# Designing a minibinder around a phenylalanine loop

A phenylalanine on a surface loop, flanked by threonines and lysines, is the most distinctive residue of this site on N-(5'-phosphoribosyl)anthranilate isomerase from Vulcanisaeta. The binder is a helical protein of 93 residues. All structures and outcomes here are model predictions, and none comes from an experiment.

Target sequence: MTLLKICGVTNVRDAVMVSGYADYVGVIVHSRVPTPRLVNGETAREMIRSVRGVRVVGVVEGLELIDAAKLVSDLGFDVLQYHGDFEPSGEVMDLFNDLGIKLAPVLTYVGDKSIIDRAAKLSLINYVEYVLIDAPKTNFTKYEHGLKLPLDVIREASAIPRVGVAGGINPGNVSLVMRYRPFLIDVSSGVEKSPGIKDEELVRRVAEVVRGVR

Starting binder: GSSSSSSKLDKVIDKIIKELNKSPKENYGPSKKYQKAVKALLAEAKAIVGDPGSEAGKLLKELDEAVDAFFAAPANQIEDAADELDNKLNKFN

The binder initially surrounds that phenylalanine, target F140, with I17, L20 and N21 from helix 1, loop residue Y28, F70 from helix 3, and A82, L85, D86 and L89 from helix 4. Every swap is in the binder, and each trial is compared with the reference, the best design so far.

## The pocket around target F140

What do K25R and L85M do together? They are predicted to destabilize the complex. Loop residue K25 only grazes target P136, T138 and N139, while L85 rests against F140. The variant cannot be placed reliably, so its contacts offer no explanation, and the starting design remains the reference.

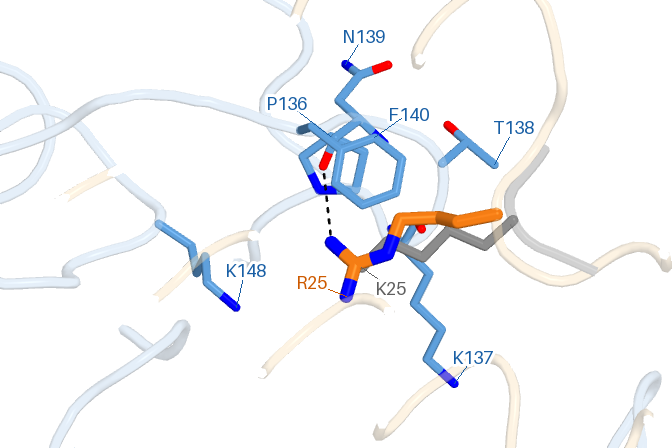
K25R near target P136, T138 and N139, with the old side chain gray, the new one orange and target residues blue. Dashes in these pictures mark polar contacts in a single prediction; a bond that most other predictions lack is treated as absent in the text.

How does the pocket respond to L20W and A82L? The modelled interaction gets much weaker, and the binder's position becomes uncertain. Both original residues touch target F140, and both replacements are larger, so they may take up space the ring needs.

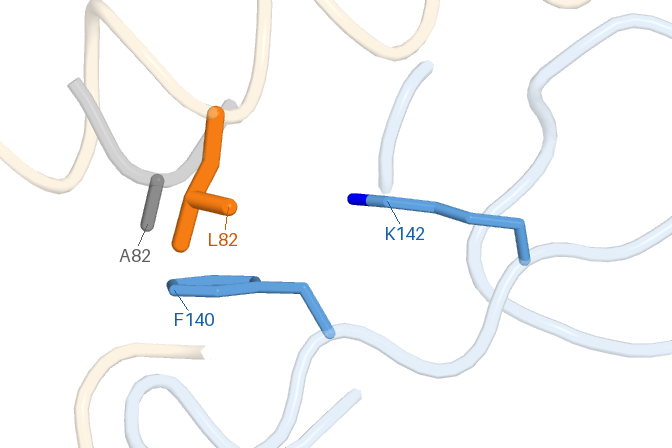
A82L beside target F140 and K142.

What about L20F with A75G? This pair is predicted to be very damaging, again leaving no dependable arrangement. An aromatic side chain at 20 may crowd target F140. Meanwhile, glycine removes the methyl group that meets target P34 and could loosen helix 4.

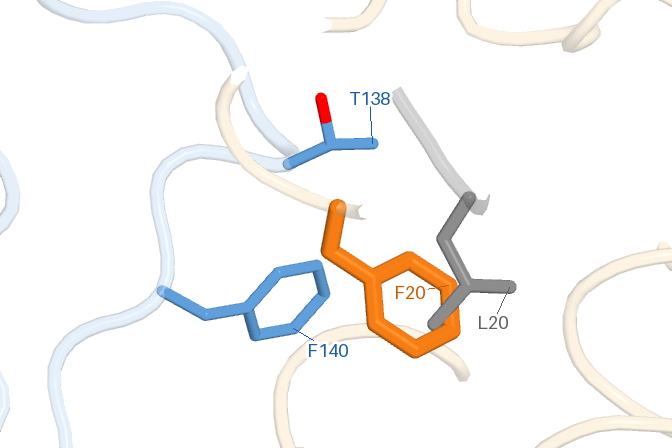
L20F near target T138 and F140.

What follows from N21R and D86T? The variant is predicted to bind more weakly. N21 and D86 hydrogen-bond to the backbone of target F140 and T141, respectively, and D86 also pairs with target K148. A long arginine and a short, neutral threonine may be unable to reproduce those bonds, though the model is too uncertain to show this.

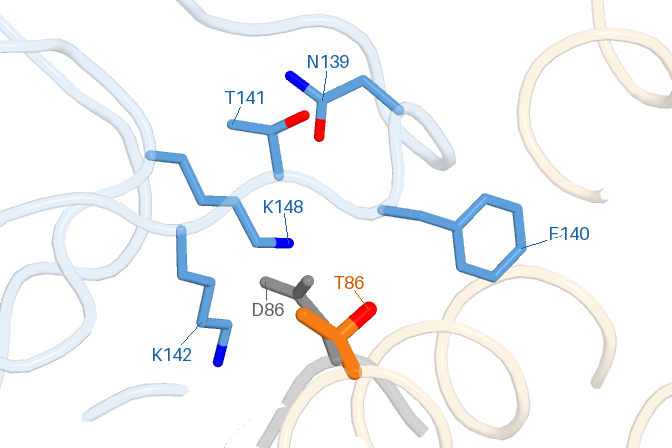
D86T among target N139, F140, T141 and K148.

## Helix 4, from target P34 to K148

What is the effect of N76I and L85V? Together they are predicted to stabilize the complex, and both enter the reference. N76 touches only target P34, whereas isoleucine lies across P34, T35 and P36, a proline-rich patch that plausibly suits a nonpolar side chain. V85 keeps the F140 contact, and binder N93 gains a hydrogen bond to the backbone of target Y143. Neither swap can be credited separately.

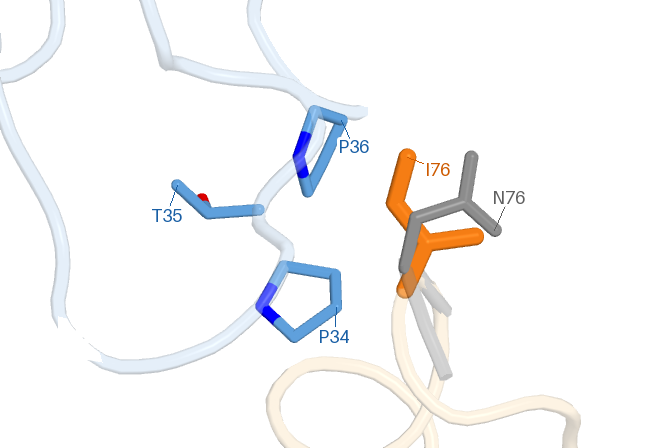
N76I against target P34, T35 and P36.

How do N27D and D83Y fare? They are predicted to be tolerated, with no clear change, so the reference stands. Loop position 27 has no lasting target contact either way. Tyrosine gives up the salt bridge from D83 to target K148 and merely brushes N170, S189 and G190, suggesting that the bridge is dispensable in this setting.

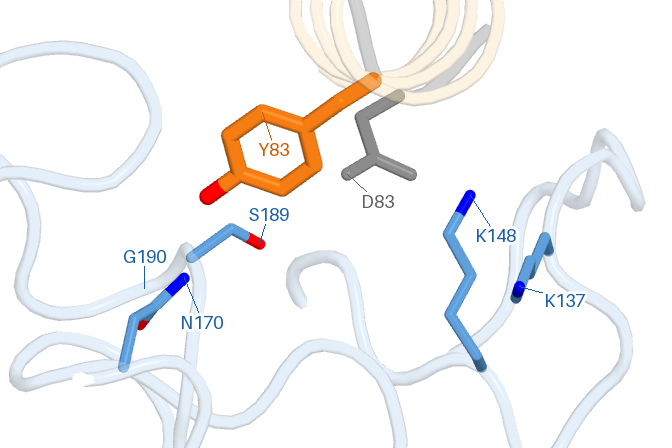
D83Y near target K148, N170, S189 and G190.

What happens with D83E and V85E? The pair is predicted to destabilize the complex severely, and no trustworthy pose emerges. E83 retains the charge that pairs with target K148, but E85 replaces a nonpolar neighbor of F140. Burying a carboxylate beside that ring is the likelier problem.

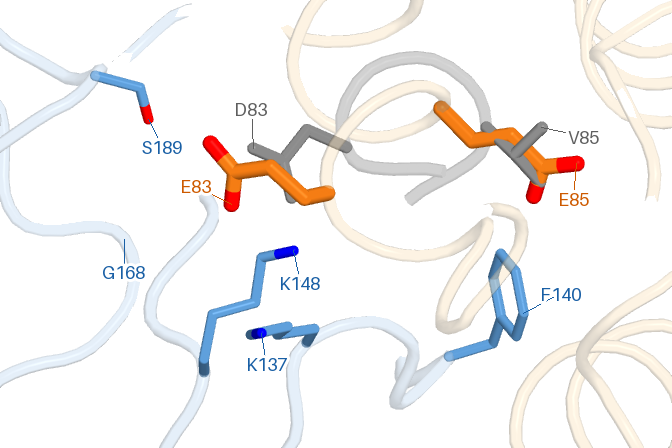
D83E and V85E laid onto the earlier design's pose, near target F140, K148 and S189.

## The binder's body and position 86

What comes of V12T in helix 1 and L59A in helix 3? The modelled interaction gets stronger, and both are carried forward. Neither position steadily touches the target before or after, so the effect is presumably indirect. Binder N21 gains a hydrogen bond to target T141, and the backbones of L89 and F92 bond to target K142, while the salt bridge from D14 to K142 disappears.

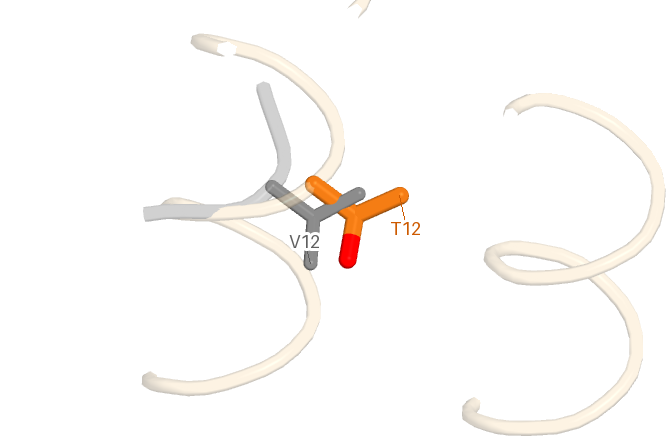
V12T, with no target residue close enough to be drawn.

What do S31D and D86N change? Predicted binding stays about level, and neither is kept. Loop position 31 makes no steady target contact. N86 trades the K148 salt bridge for hydrogen bonds to the backbone of target N139 and T141, plus contact with F140. Losses elsewhere, including the bond from N21 to T141, may offset this.

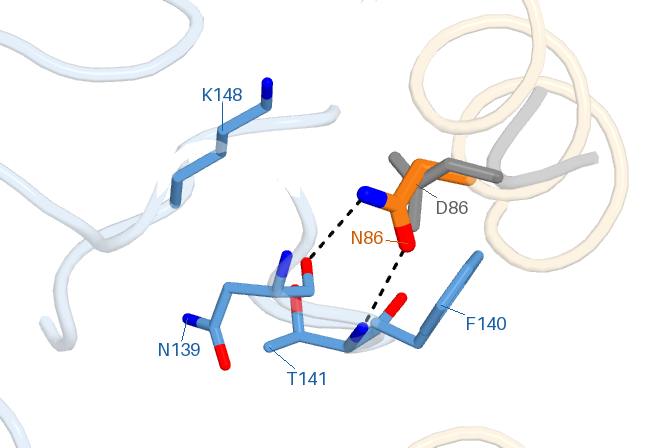
D86N with target N139, F140, T141 and K148.

And D86N paired with K18A? This too is predicted to be tolerated without benefit, leaving the reference unchanged. Position 18 in helix 1 has no lasting contact, and N86 makes the same trade. Binder N21 again loses target T141, and L89 and F92 lose their bonds to K142.

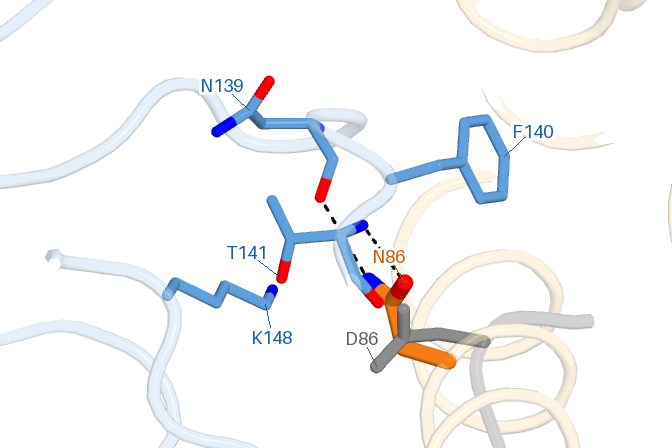
D86N beside target N139, F140, T141 and K148.

What about D86N paired with I48V? This combination is predicted to be advantageous and becomes the reference. Position 48 in helix 2 has no steady target contact. N86 leaves K148 to touch F140 and bond to the N139 backbone, this time with no losses elsewhere. An amide can donate a hydrogen bond where aspartate cannot, but the other pairings suggest that the benefit depends on the surrounding binder.

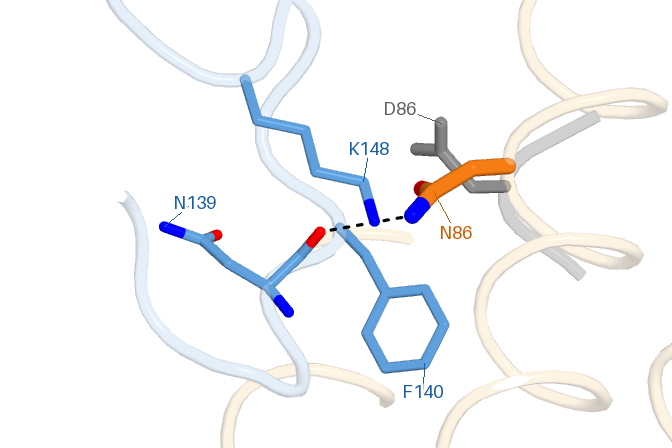
D86N next to target N139, F140 and K148.

## Helices 1 and 4 along the target loops

What results from I17V and A75I? The variant is predicted to bind far more weakly and is dropped. V17 still touches target F140 and K142, and I75 still meets P34, so these contacts do not explain the drop. Binder N21, L89 and N93 lose hydrogen bonds to the T141–K142 stretch, perhaps because the altered side-chain sizes shift the fit.

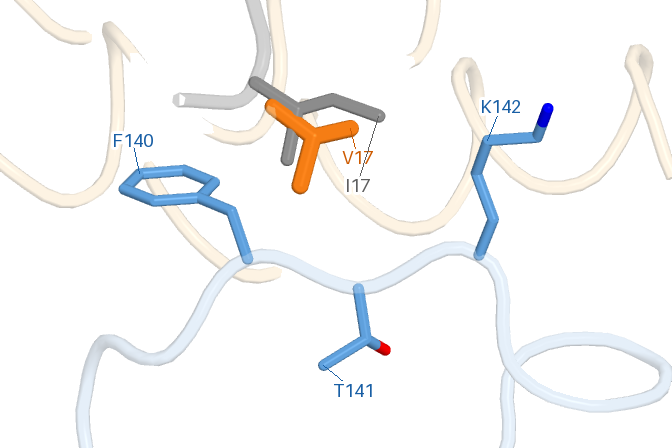
I17V near target F140, T141 and K142.

How does the site respond to N21F and D83W? They are predicted to be highly damaging, and the binder cannot be positioned with confidence. In the reference, N21 bonds to target F140 and T141, and D83 to K148 and S189. Since tyrosine is tolerated at 83 in an earlier design, losing the N21 amide may matter more.

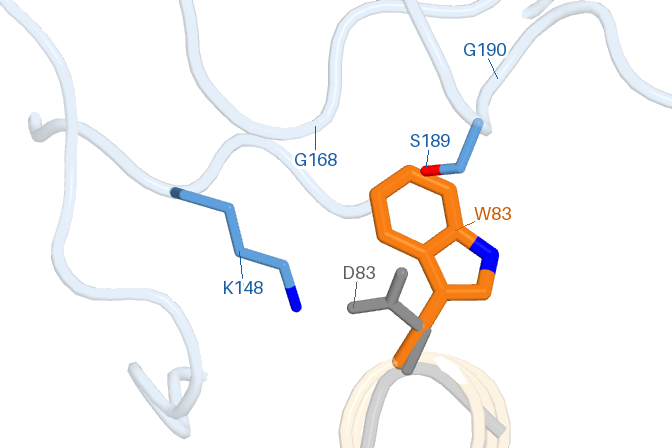
D83W near target K148, G168, S189 and G190.

What do E79W and D83Q bring? The modelled interaction weakens sharply. W79 lies against target K137 as glutamate does, but without the complementary charge. Q83 keeps only a hydrogen bond to K148 and loses S189. Removing both acids near these lysines may be costly, as may the bulk of tryptophan.

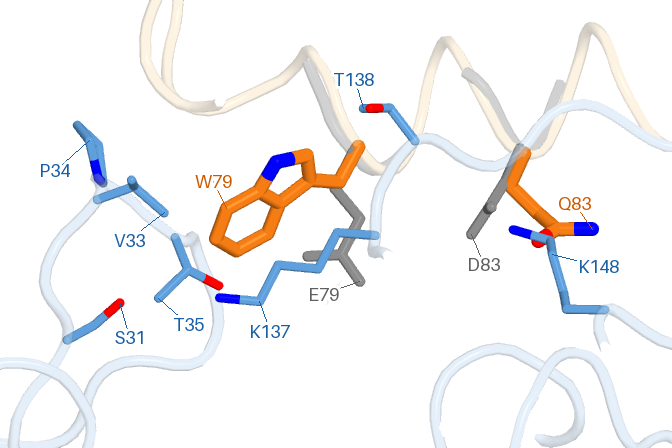
E79W and D83Q near target P34, K137, T138 and K148.

What is the outcome of N21D and D83G? They are predicted to destabilize the complex greatly. D21 keeps the packing and backbone bond with target F140 but loses T141, and its charge may sit poorly beside the ring. G83 abandons K148 and S189 and could make helix 4 less stable.

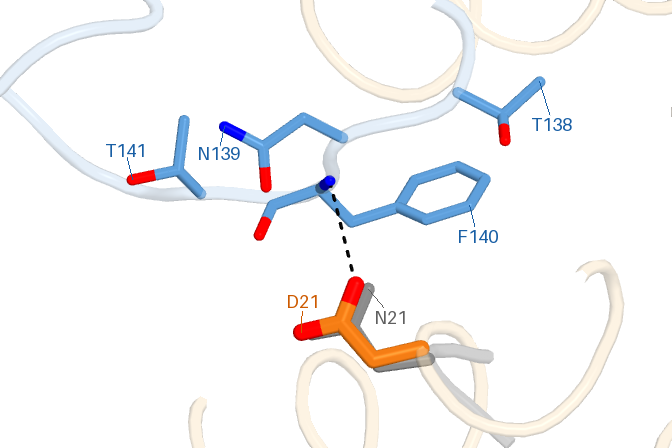
N21D beside target N139, F140 and T141.

How do A75G and E79Q work out? Predicted binding is much weaker. G75 scarcely reaches target P34. Q79 stays against K137 and adds a bond to its backbone, but lacks the negative charge. Binder I17 also loses F140. Both trials containing A75G fare badly, though neither isolates it.

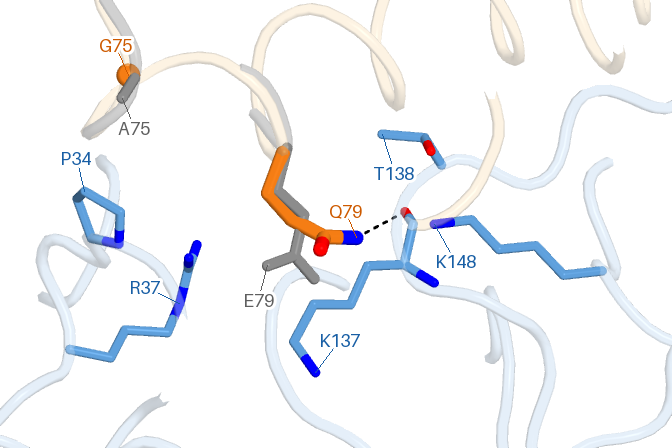
E79Q and A75G near target P34, R37 and K137.

What follows from I17Q and K25M? The pair is predicted to be strongly damaging. M25 adds only a glancing contact with target T138. Q17 still touches F140 and bonds to its backbone, but exchanges K142 for T141, while binder N86 loses N139 and F140. A polar side chain at 17 may disturb the pocket despite its new bond.

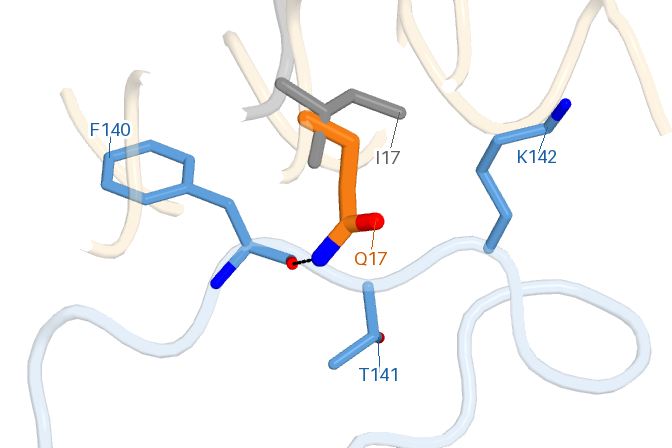
I17Q with target F140, T141 and K142.

What do I76E and N90D do? The modelled interaction becomes far weaker, so the reference stands. E76 retains target P34 but loses T35 and P36. Position 90 in helix 4 goes from skimming K142 and G146 to touching H145 and bonding to its backbone. That gain apparently cannot offset the losses, which fits a preference for nonpolar cover on the prolines.

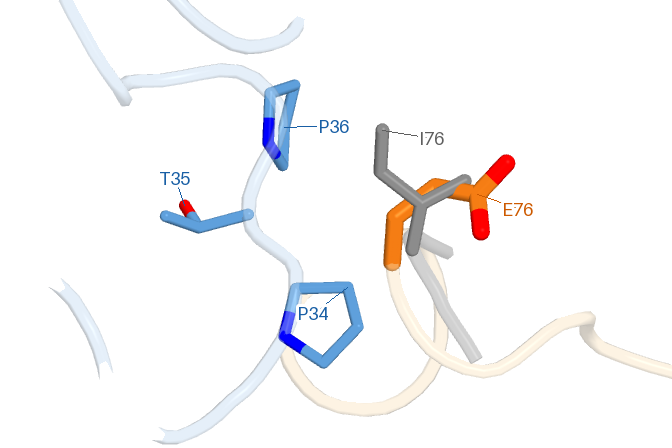
I76E against target P34, T35 and P36.

## The whole interface

The best design carries V12T, I48V, L59A, N76I, L85V and D86N. It is predicted to bind far more tightly than the starting design, with a confidently modelled interface.

Final binder: GSSSSSSKLDKTIDKIIKELNKSPKENYGPSKKYQKAVKALLAEAKAVVGDPGSEAGKALKELDEAVDAFFAAPAIQIEDAADEVNNKLNKFN

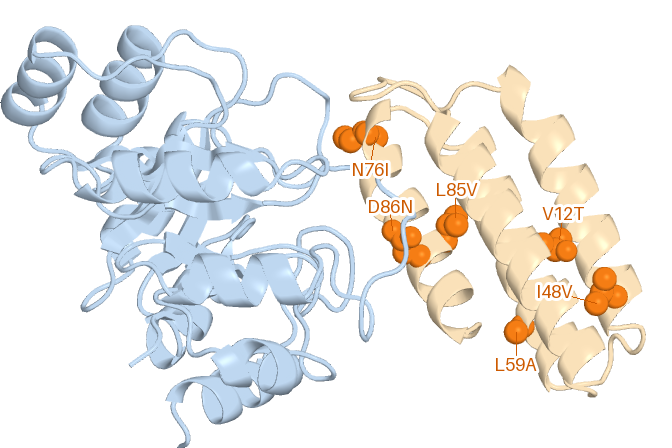
The whole final complex, with the target pale blue, the binder pale orange and side chains that differ from the start as orange spheres.

The predictions favor a snug, largely nonpolar pocket for target F140, built from binder I17, L20, F70, A82, V85 and L89. At its rim they favor the neutral amide of N21 and, in the right background, N86, both bonding to the target loop's backbone. The binder's C-terminal backbone holds target K142.

On the target's P34–P36 patch, they favor a small alanine at 75 beside a larger hydrophobic residue at 76. Acids at 79, 80 and 83 face target K137, R37 and K148, although 83 allows some latitude.

Because the swaps come in pairs, the warnings are inferences. The predictions argue against extra bulk at 20 and 82, charge at 21, 76 or 85, an aromatic ring at 21, a smaller or polar residue at 17, replacing E79, and glycine at 75 or 83.